# Mutations in an antibody Fv against a Parvarchaeum OB-fold protein

The target was a nucleic acid binding OB-fold protein (tRNA/helicase-type) from Parvarchaeum, possibly a single domain of it: MENQIIEDTSITEIKEDNSRIRIVGKVISFDDKTGIFELEDGDSRITCMSNLVSLSIKPLDLVLVTGRAISADSAFEIRADSVQSININDYTNYNKYLKIRRELTSNGS

The starting heavy (HC) and light (LC) chains, each numbered sequentially, were: VH: QVQLKESGPGLVAPSQSLSITCTVSGFSLTRYSIHWVRQPPGKGLEWLGIIFRAGQASYDSALMSRLSISKDNSKSQVFLKMNSLQSTDTAMYYCASSSSGTSNAMDYWGQGTLVTVSA VL: DVLMTQTPLSLPVSLGDQASISCRSSQILGNEDYNKFLEWYLQKPGQSPKLLIYKASKRASGVPDRFSGSGSGTDFTLKISGVEAEDLGVYYCFQSLYFPRTFGGGTQLEIK

Structure prediction before any mutation:
């Protein structure tokens, strides 16, 4: 588990339970007492939970989240083990990277 | 089609516990969040908490030591429990849903159930 | 907690007039270019609250065009053009960005 490859992905592209993933999004909710936060990217939304002692994010922050995707009924949630604030350029470049990778994989498959 | 209905005890003694059930239909609790809101007689609305679609909950800061929200997805039921009741907990209690995936708004509301805390 | 201040507390109107209700938050609830996490609810006498406006300016399904919301940052306004008898009740603003979620104190819309 701990040594599994981290897959760069998006909220809608998470496919496997218990997979290690990395995504970007905007924080649209954060409960600093429980470590629960929600990410939004485009029209998609996902719930994240963190056990980090000092998670210093705020609503509307752009973040890079690394963690484990957990299937809950018909949806995924993320158990975050790293949350990093990023700027708009990093956010935009990450999404451009995912788009290009998608196009190359789709054409090469 | 979307409906929410609260069912509670009506009258409760001080220092006892309150349990209210919100039964929903027309949507799945795995896709929508449920809020609890109360309104003391003649007063304004007070947000109590939310249970997210994945089952985690967030609560009002002043009440969080006394509140618990849980759900049973297979029964389409959400539960509010409040301990150590005082007369100031007398209120109409509502459940409400966030039925839009990209909206935090409470777009469907139950009819409410009155809970009176009195000796 | 985010404080939501509504003014006025009571708003007497004549039917057909325009009504304007102000809501101010103690924290920024979004910006001009992104989602604004401010909602308006109407509670008619003896009824449950009903969503009128979400994202500061978007009308909920079935809400008449005479209701319009505006504002950004910390200052928000609900306007009702041509008030009708069915519009009477208590209006609440609500912020949906920060936990705990918080309501304004309410504005009673009533006949002069």
């Amino acid at each position: 588990m701990e040594n599994q490859i981290i897959e760069d992905t998006s909220i809608t592209e998470i496919k496997e339970d218990n997979s290690r993933i990395r995504i970007v999004g905007k924080v649209i909710s954060f409960d600093d007492k429980t470590g629960i936060f929600e990410l939004e990217d485009g029209d998609s939304r996902i719930t994240c939970m963190s056990n980090l002692v000092s998670l210093s994010i705020k609503p509307l922050d752009l973040v890079l989240v690394t963690g484990r995707a957990i299937s809950a009924d018909s949806a995924f949630e993320i158990r975050a083990d790293s949350v990093q604030s990023i700027n708009i350029n990093d956010y935009t470049n990450y999404n451009k990277y995912l788009k290009i990778r998608r196009e190359l994989t789709s054409n090469g498959s | 089609q979307v409906q929410l209905k609260e069912s509670g005890p009506g009258l409760v003694a001080p220092s006892q516990s309150l349990s209210i059930t919100c039964t929903v239909s027309g949507f799945s609790l795995t896709r929508y969040s449920i809020h609890w809101v109360r309104q003391p007689p003649g007063k304004g609305l007070e947000w109590l908490g939310i249970i997210f679609r994945a089952g985690q909950a967030s609560y009002d800061s002043a009440l969080m030591s006394r509140l618990s929200i849980s759900k049973d997805n297979s029964k389409s039921q959400v539960f509010l429990k409040m301990n150590s009741l005082q007369s100031t907990d007398t209120a109409m209690y509502y459940c409400a849903s966030s039925s839009s995936g990209t909206s935090n708004a409470m777009d469907y509301w139950g009819q409410g159930t009155l809970v009176t805390v009195s000796a | 907690d985010v404080l939501m201040t509504q003014t006025p507390l009571s708003l007497p109107v004549s039917l057909g007039d325009q009504a304007s209700i102000s809501c101010r938050s103690s924290q920024i609830l979004g910006n001009e270019d992104y989602n604004k996490f401010l909602e308006w609810y109407l509670q008619k006498p003896g009824q449950s609250p009903k969503l009128l406006i979400y994202k500061a300016s978007k009308r909920a399904s079935g809400v008449p065009d005479r209701f319009s919301g505006s504002g950004s940052g910390t200052d928000f306004t609900l306007k009702i053009s041509g008030v009708e008898a069915e519009d009477l009740g208590v209006y609440y603003c609500f912020q949906s960005l920060y936990f705990p979620r918080t309501f304004g104190g309410g504005t009673q819309l009533e006949i002069k």

All structures and outcomes described here were computed, not measured.

## Step 1: HC Q56L

HC Gln56, in CDR-H2, lay against target Ile36 and Met49 and hydrogen-bonded to Glu77. Leucine gave a predicted gain and entered the working design. It gave up the hydrogen bond but touched the same residues plus Thr47, suggesting that this largely nonpolar patch rewarded hydrophobic coverage.

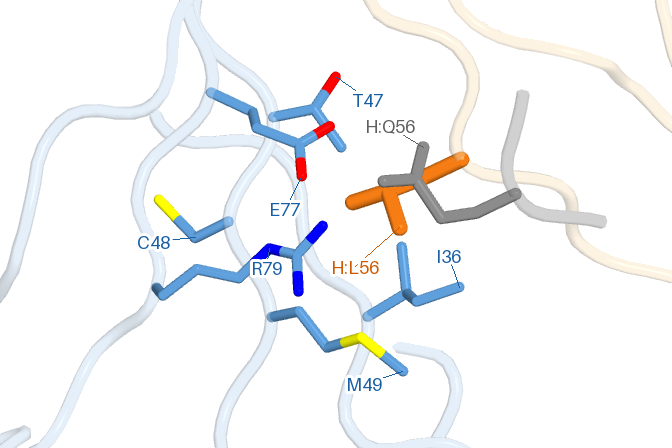
HC Q56L near target Ile36, Thr47, Met49 and Glu77, with the old side chain gray, the new one orange and target residues blue. Here and below, any dashes link polar atoms that lie close in one sampled model; a bond that most other predictions lack is treated as absent in the text.

## Step 2: HC L56N

Asparagine replaced HC Leu56, which covered target Ile36, Thr47, Met49 and Glu77. The modelled interaction became much weaker, so leucine stayed. Only the Ile36 contact survived, probably because the small polar amide suited the patch poorly.

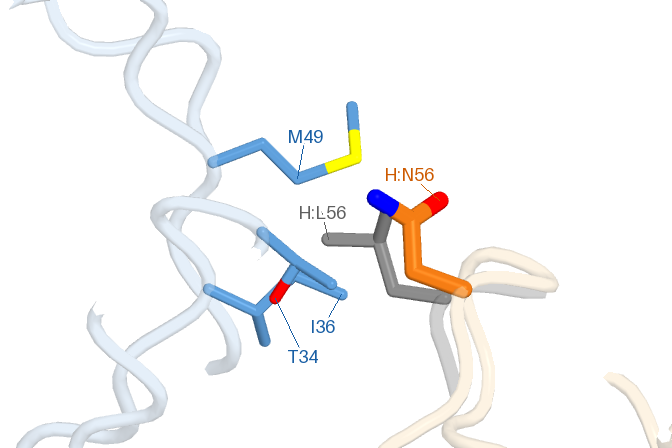
HC L56N near target Thr34, Ile36 and Met49, with the old binder laid onto the new pose.

## Step 3: HC T30S, LC G30S and LC L97T

HC Thr30 rested on target Asp73, LC Gly30 grazed Leu60, and LC Leu97, in CDR-L3, met Pro59 and Leu60. The triple mutant ranked lower and was dropped. Neither serine made firm contact, and LC Thr97 retained only Pro59. Thinner packing may explain the loss, although no single mutation could be blamed.

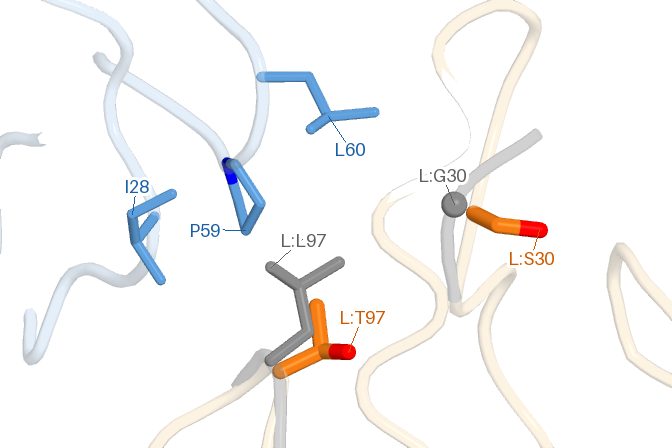
LC L97T and G30S near target Ile28, Pro59 and Leu60.

## Step 4: LC L97Y

LC Leu97, beside target Pro59 and Leu60, was next changed alone. Tyrosine brought a predicted loss and was not kept. It touched Pro59 and hydrogen-bonded to its backbone but lost Leu60, so the polar bond apparently could not replace leucine's nonpolar fit.

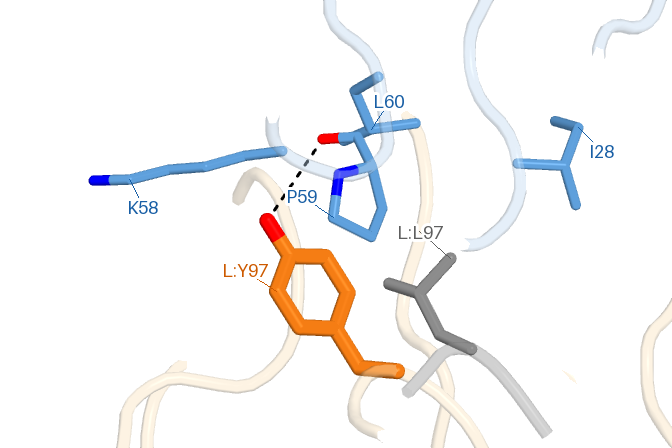
LC L97Y near target Ile28, Lys58, Pro59 and Leu60.

## Step 5: HC Y32A

HC Tyr32, in CDR-H1, had no lasting contact with the target. Alanine left the ranking essentially unchanged and was not adopted. It made no contact either, consistent with a position outside the interface.

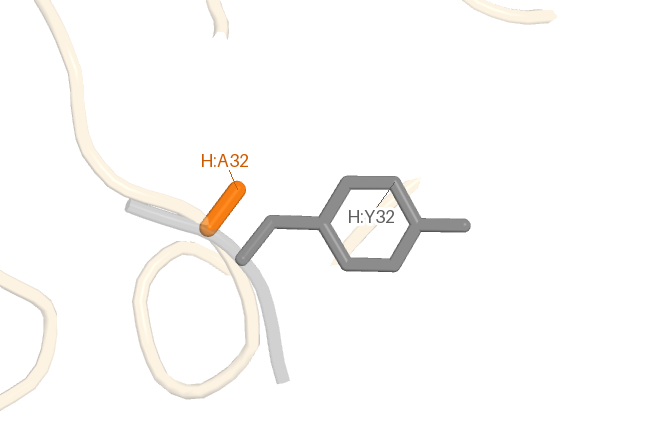
HC Y32A, with no target residue close enough to be drawn.

## Step 6: HC A54Y

Tyrosine replaced HC Ala54, a CDR-H2 residue nestled against target Ala75 and Glu77. The variant ranked lower and was set aside. The ring added packing and a hydrogen bond to the backbone of target Phe76, but HC Leu56 lost Thr47. The extra bulk may have disturbed its neighbour.

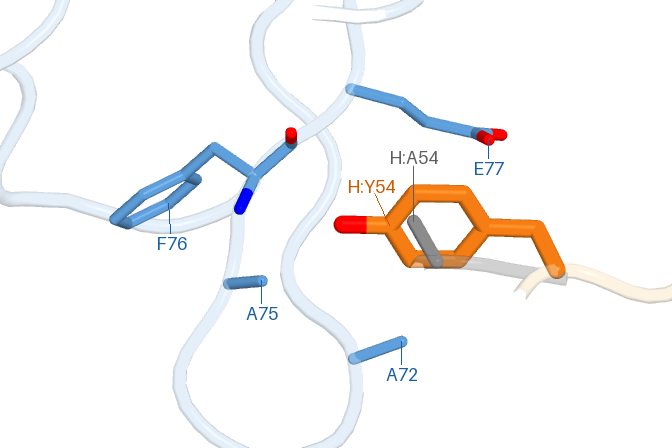
HC A54Y near target Ala72, Ala75, Phe76 and Glu77.

## Step 7: HC A54N

HC Ala54, still against target Ala75 and Glu77, then became asparagine. A predicted loss followed, and alanine remained. The amide reached target Thr47 and hydrogen-bonded to Glu77, while HC Leu56 again lost Thr47. Both replacements thus suggested that a small residue here left room for the leucine.

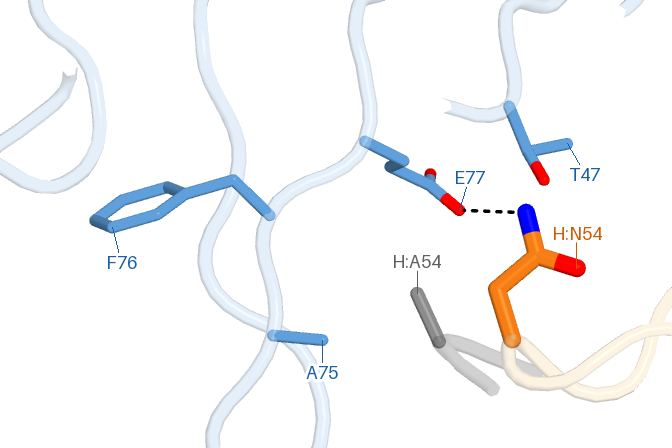
HC A54N near target Thr47, Ala75, Phe76 and Glu77.

## Step 8: LC F99W

LC Phe99, in CDR-L3, lay along target Ser29, Phe30 and Asp31. With tryptophan the modelled interaction weakened, and the mutation was discarded. The indole kept those contacts and hydrogen-bonded to Ser29. The contacts did not explain the loss, though the larger ring may have fitted less comfortably.

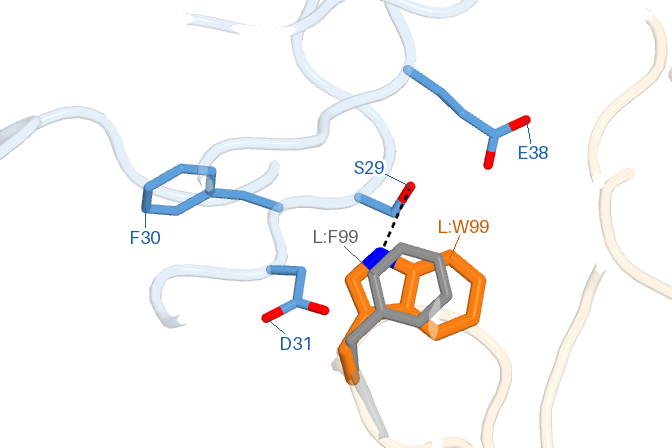
LC F99W near target Ser29, Phe30, Asp31 and Glu38.

## Step 9: HC S58T, LC L97V and LC F99L

HC Ser58 hydrogen-bonded to target Asp31, LC Leu97 touched Pro59 and Leu60, and LC Phe99 spanned Ser29 to Asp31. Together the mutations ranked lower, leaving the working design as it was. HC Thr58 and LC Leu99 preserved their contacts, whereas LC Val97 exchanged its partners for target Ile28. The shorter valine was a plausible but unproven cause.

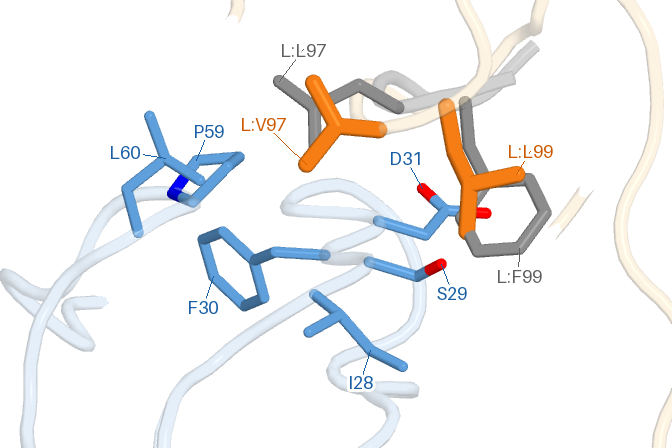
LC L97V and F99L near target Ile28 to Asp31, Pro59 and Leu60.

## Step 10: HC L56K

Lysine was placed at HC Leu56, over target Ile36, Thr47, Met49 and Glu77. The result was a predicted loss, and leucine was retained. Lysine kept only Met49 and came close to target Arg79, so charge repulsion probably compounded the reduced packing.

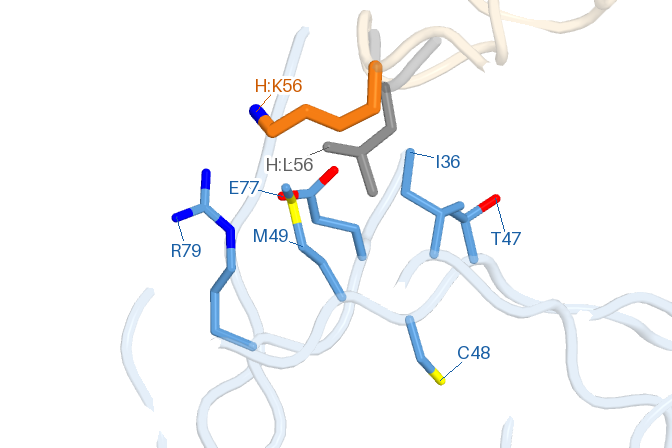
HC L56K near target Ile36, Thr47, Met49, Glu77 and Arg79.

## Step 11: HC S103Y, HC N104Y and LC L97F

HC Ser103 and Asn104, in CDR-H3, both hydrogen-bonded to target Arg45, while LC Leu97 adjoined Pro59 and Leu60. This variant ranked far lower and was rejected. Its placement on the target was too uncertain to assign contacts, so crowding by the aromatic rings remained a conjecture.

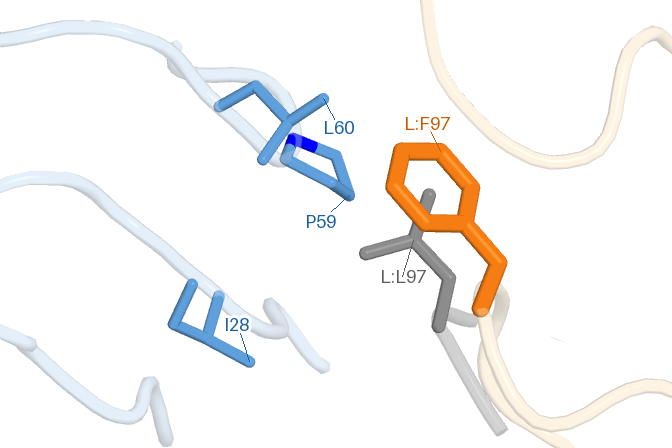
LC L97F near target Ile28, Pro59 and Leu60.

## Step 12: LC F99L

Leucine alone now replaced LC Phe99 along target Ser29, Phe30 and Asp31. The modelled interaction grew stronger, and the mutation joined the working design. The packing persisted, and a main-chain hydrogen bond formed with target Phe30. A slimmer side chain probably let the loop settle against this strand. In step 9, the accompanying mutations had apparently masked the benefit.

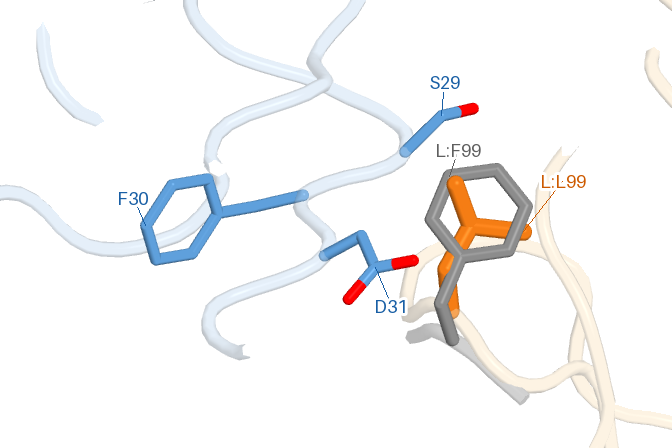
LC F99L near target Ser29, Phe30 and Asp31.

## Step 13: HC N104Y, LC L97F and LC L99I

HC Asn104 hydrogen-bonded to target Arg45. LC Leu97 now touched Ile28, Pro59 and Leu60, LC Leu99 covered Ser29 to Asp31, and their backbones bonded to Ser29 and Phe30, respectively. A large predicted loss ruled this combination out. HC Tyr104 switched to target Ile28 and Glu38, LC Phe97 lost Ile28, and LC Ile99 kept only Asp31. Both backbone bonds vanished, suggesting that the mutations had jointly unseated CDR-L3.

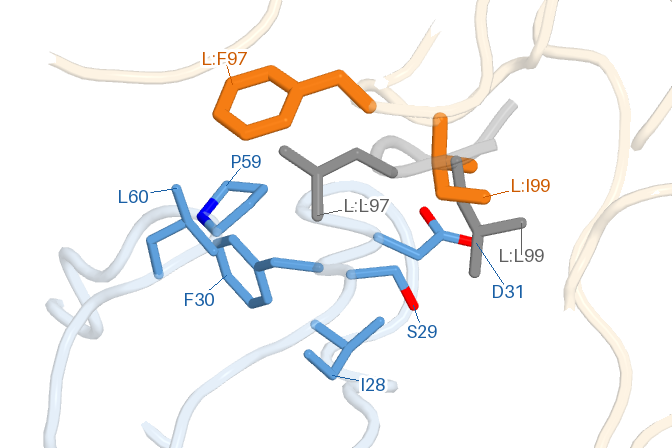
LC L97F and L99I near target Ile28 to Asp31, Pro59 and Leu60.

## Step 14: HC T102N

HC Thr102, in CDR-H3, leaned against target Asp43. The asparagine variant ranked about level with the working design and was not taken forward. That contact disappeared, as did the bond from the HC Gly101 backbone to target Arg45, implying that neither contributed much.

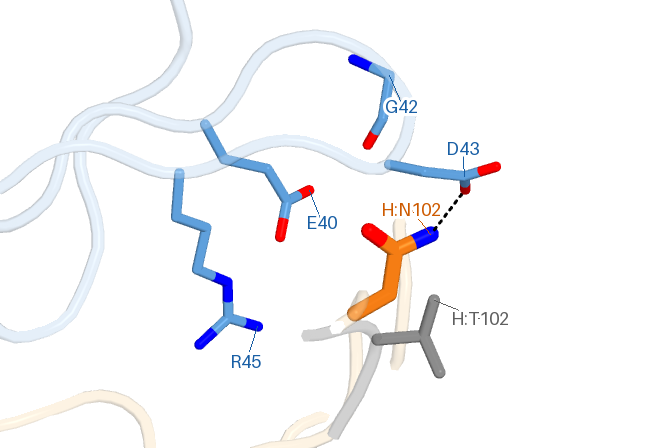
HC T102N near target Glu40, Gly42, Asp43 and Arg45.

## Step 15: HC R53N, HC Y59G and HC G101N

HC Arg53 hydrogen-bonded to the backbone of target Arg45, HC Gly101 bonded to that residue through its own backbone, and HC Tyr59 brushed Asp31. Little predicted change resulted, and the working design stood. HC Asn53 only skimmed target Thr47 and Ala75, and the other replacements made no persistent contact. The lost bonds seemed dispensable, unless opposing effects cancelled.

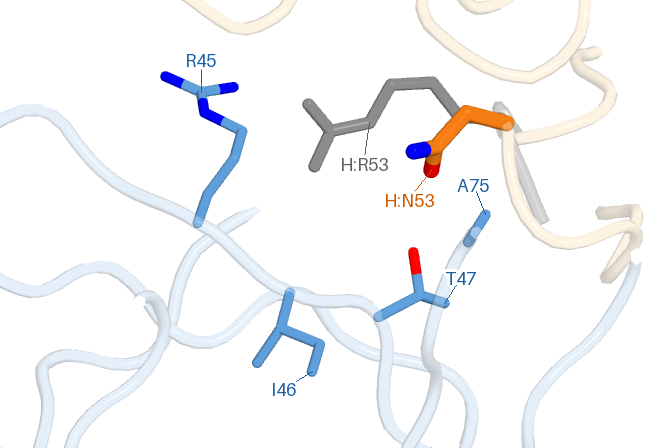
HC R53N near target Arg45, Ile46, Thr47 and Ala75.

## Step 16: LC L97N

LC Leu97 contacted target Ile28, Pro59 and Leu60 and shared a backbone hydrogen bond with Ser29. Asparagine made the modelled interaction far weaker and was abandoned. Only glancing contacts remained at this position, and LC Arg101 also lost its bond to target Ser29. Although similar to leucine in size, the amide was presumably too polar for this hydrophobic cluster.

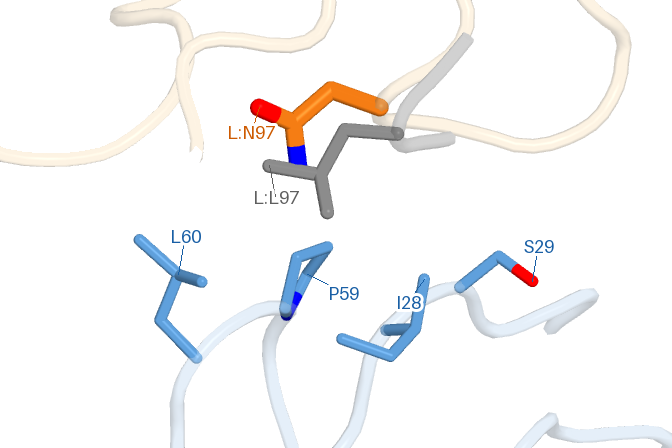
LC L97N near target Ile28, Ser29, Pro59 and Leu60.

## Step 17: HC L56I, HC S58W and LC Y98L

HC Leu56 occupied the target patch around Ile36 and Met49, HC Ser58 bonded to Asp31, and LC Tyr98 rested on Pro59. The predicted loss was large, and none of the mutations was kept. No reliable binding arrangement emerged. Tryptophan may have overfilled the serine's site, but its effect was not isolated.

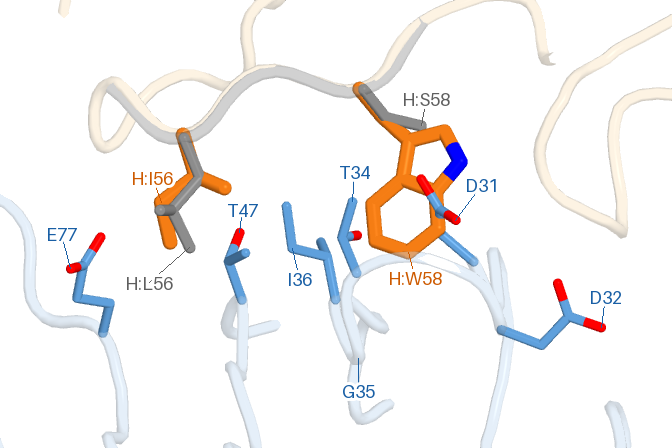
HC L56I and S58W near target Asp31, Ile36, Thr47 and Glu77, with the variant laid onto the earlier design's pose.

## Step 18: HC T102N, LC N31T and LC S96T

HC Thr102 touched target Asp43, LC Asn31 had no stable partner, and LC Ser96 lightly met Ser29. This combination ranked higher and became the working design. HC Asn102 and LC Thr31 made no steady contact, and LC Thr96 only grazed target Ile28 and Ser29.

Elsewhere, LC Lys36 gained a salt bridge to target Glu40, although LC Arg101 approached the similarly charged Arg45, CDR-H3 lost hydrogen bonds to Arg45, and HC Leu56 lost Thr47. Since HC T102N alone had been neutral, the gain may have arisen indirectly from the LC mutations or from the combination.

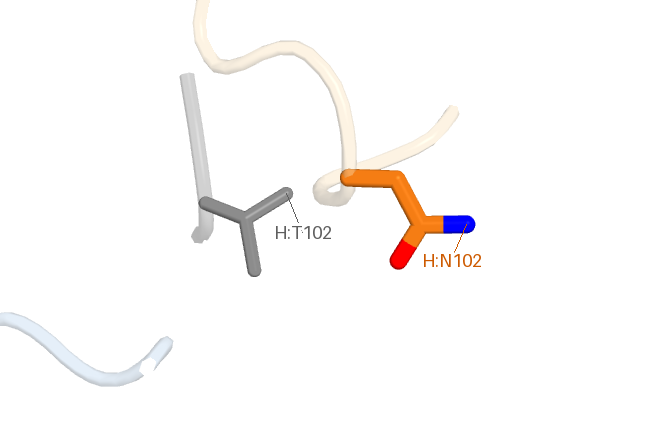
HC T102N with the old binder laid onto the new pose and no target residue close enough to be drawn.

## The final design

The best design carried HC Q56L and T102N with LC N31T, S96T and F99L. It ranked far higher than the start, and its interface was confidently predicted.

Its sequences were: VH: QVQLKESGPGLVAPSQSLSITCTVSGFSLTRYSIHWVRQPPGKGLEWLGIIFRAGLASYDSALMSRLSISKDNSKSQVFLKMNSLQSTDTAMYYCASSSSGNSNAMDYWGQGTLVTVSA VL: DVLMTQTPLSLPVSLGDQASISCRSSQILGTEDYNKFLEWYLQKPGQSPKLLIYKASKRASGVPDRFSGSGSGTDFTLKISGVEAEDLGVYYCFQTLYLPRTFGGGTQLEIK

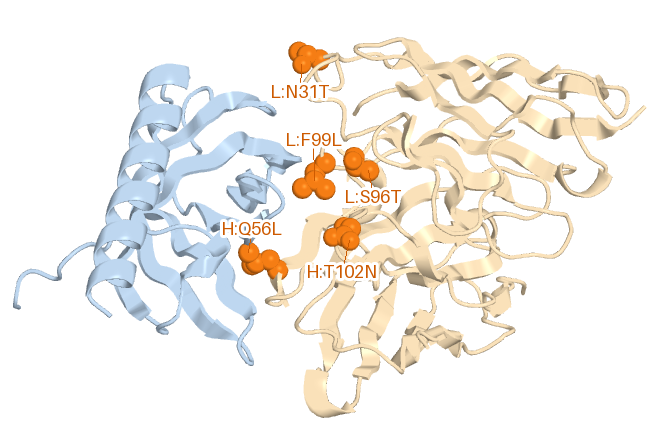
The final complex, with the target pale blue, the binder pale orange and side chains that differ from the start as orange spheres.

## What the target wanted from a binder

The predictions favored leucine at three sites: HC 56 against target Ile36 and Met49, LC 97 against Ile28, Pro59 and Leu60, and LC 99 along Ser29 to Asp31. They also favored keeping alanine at HC 54. Around these sites, the final model paired HC Ser58 with target Asp31, LC Lys36 with Glu40 and LC Arg101 with Glu38, although the value of those polar contacts was not tested separately. HC 32 and 102 appeared tolerant of change.

The predictions disfavored polar or charged residues at HC 56, polar residues at LC 97, and added bulk at HC 54, LC 97 or LC 99. New side-chain hydrogen bonds did not rescue those bulkier replacements, and well-fitted aliphatic packing appeared to matter more.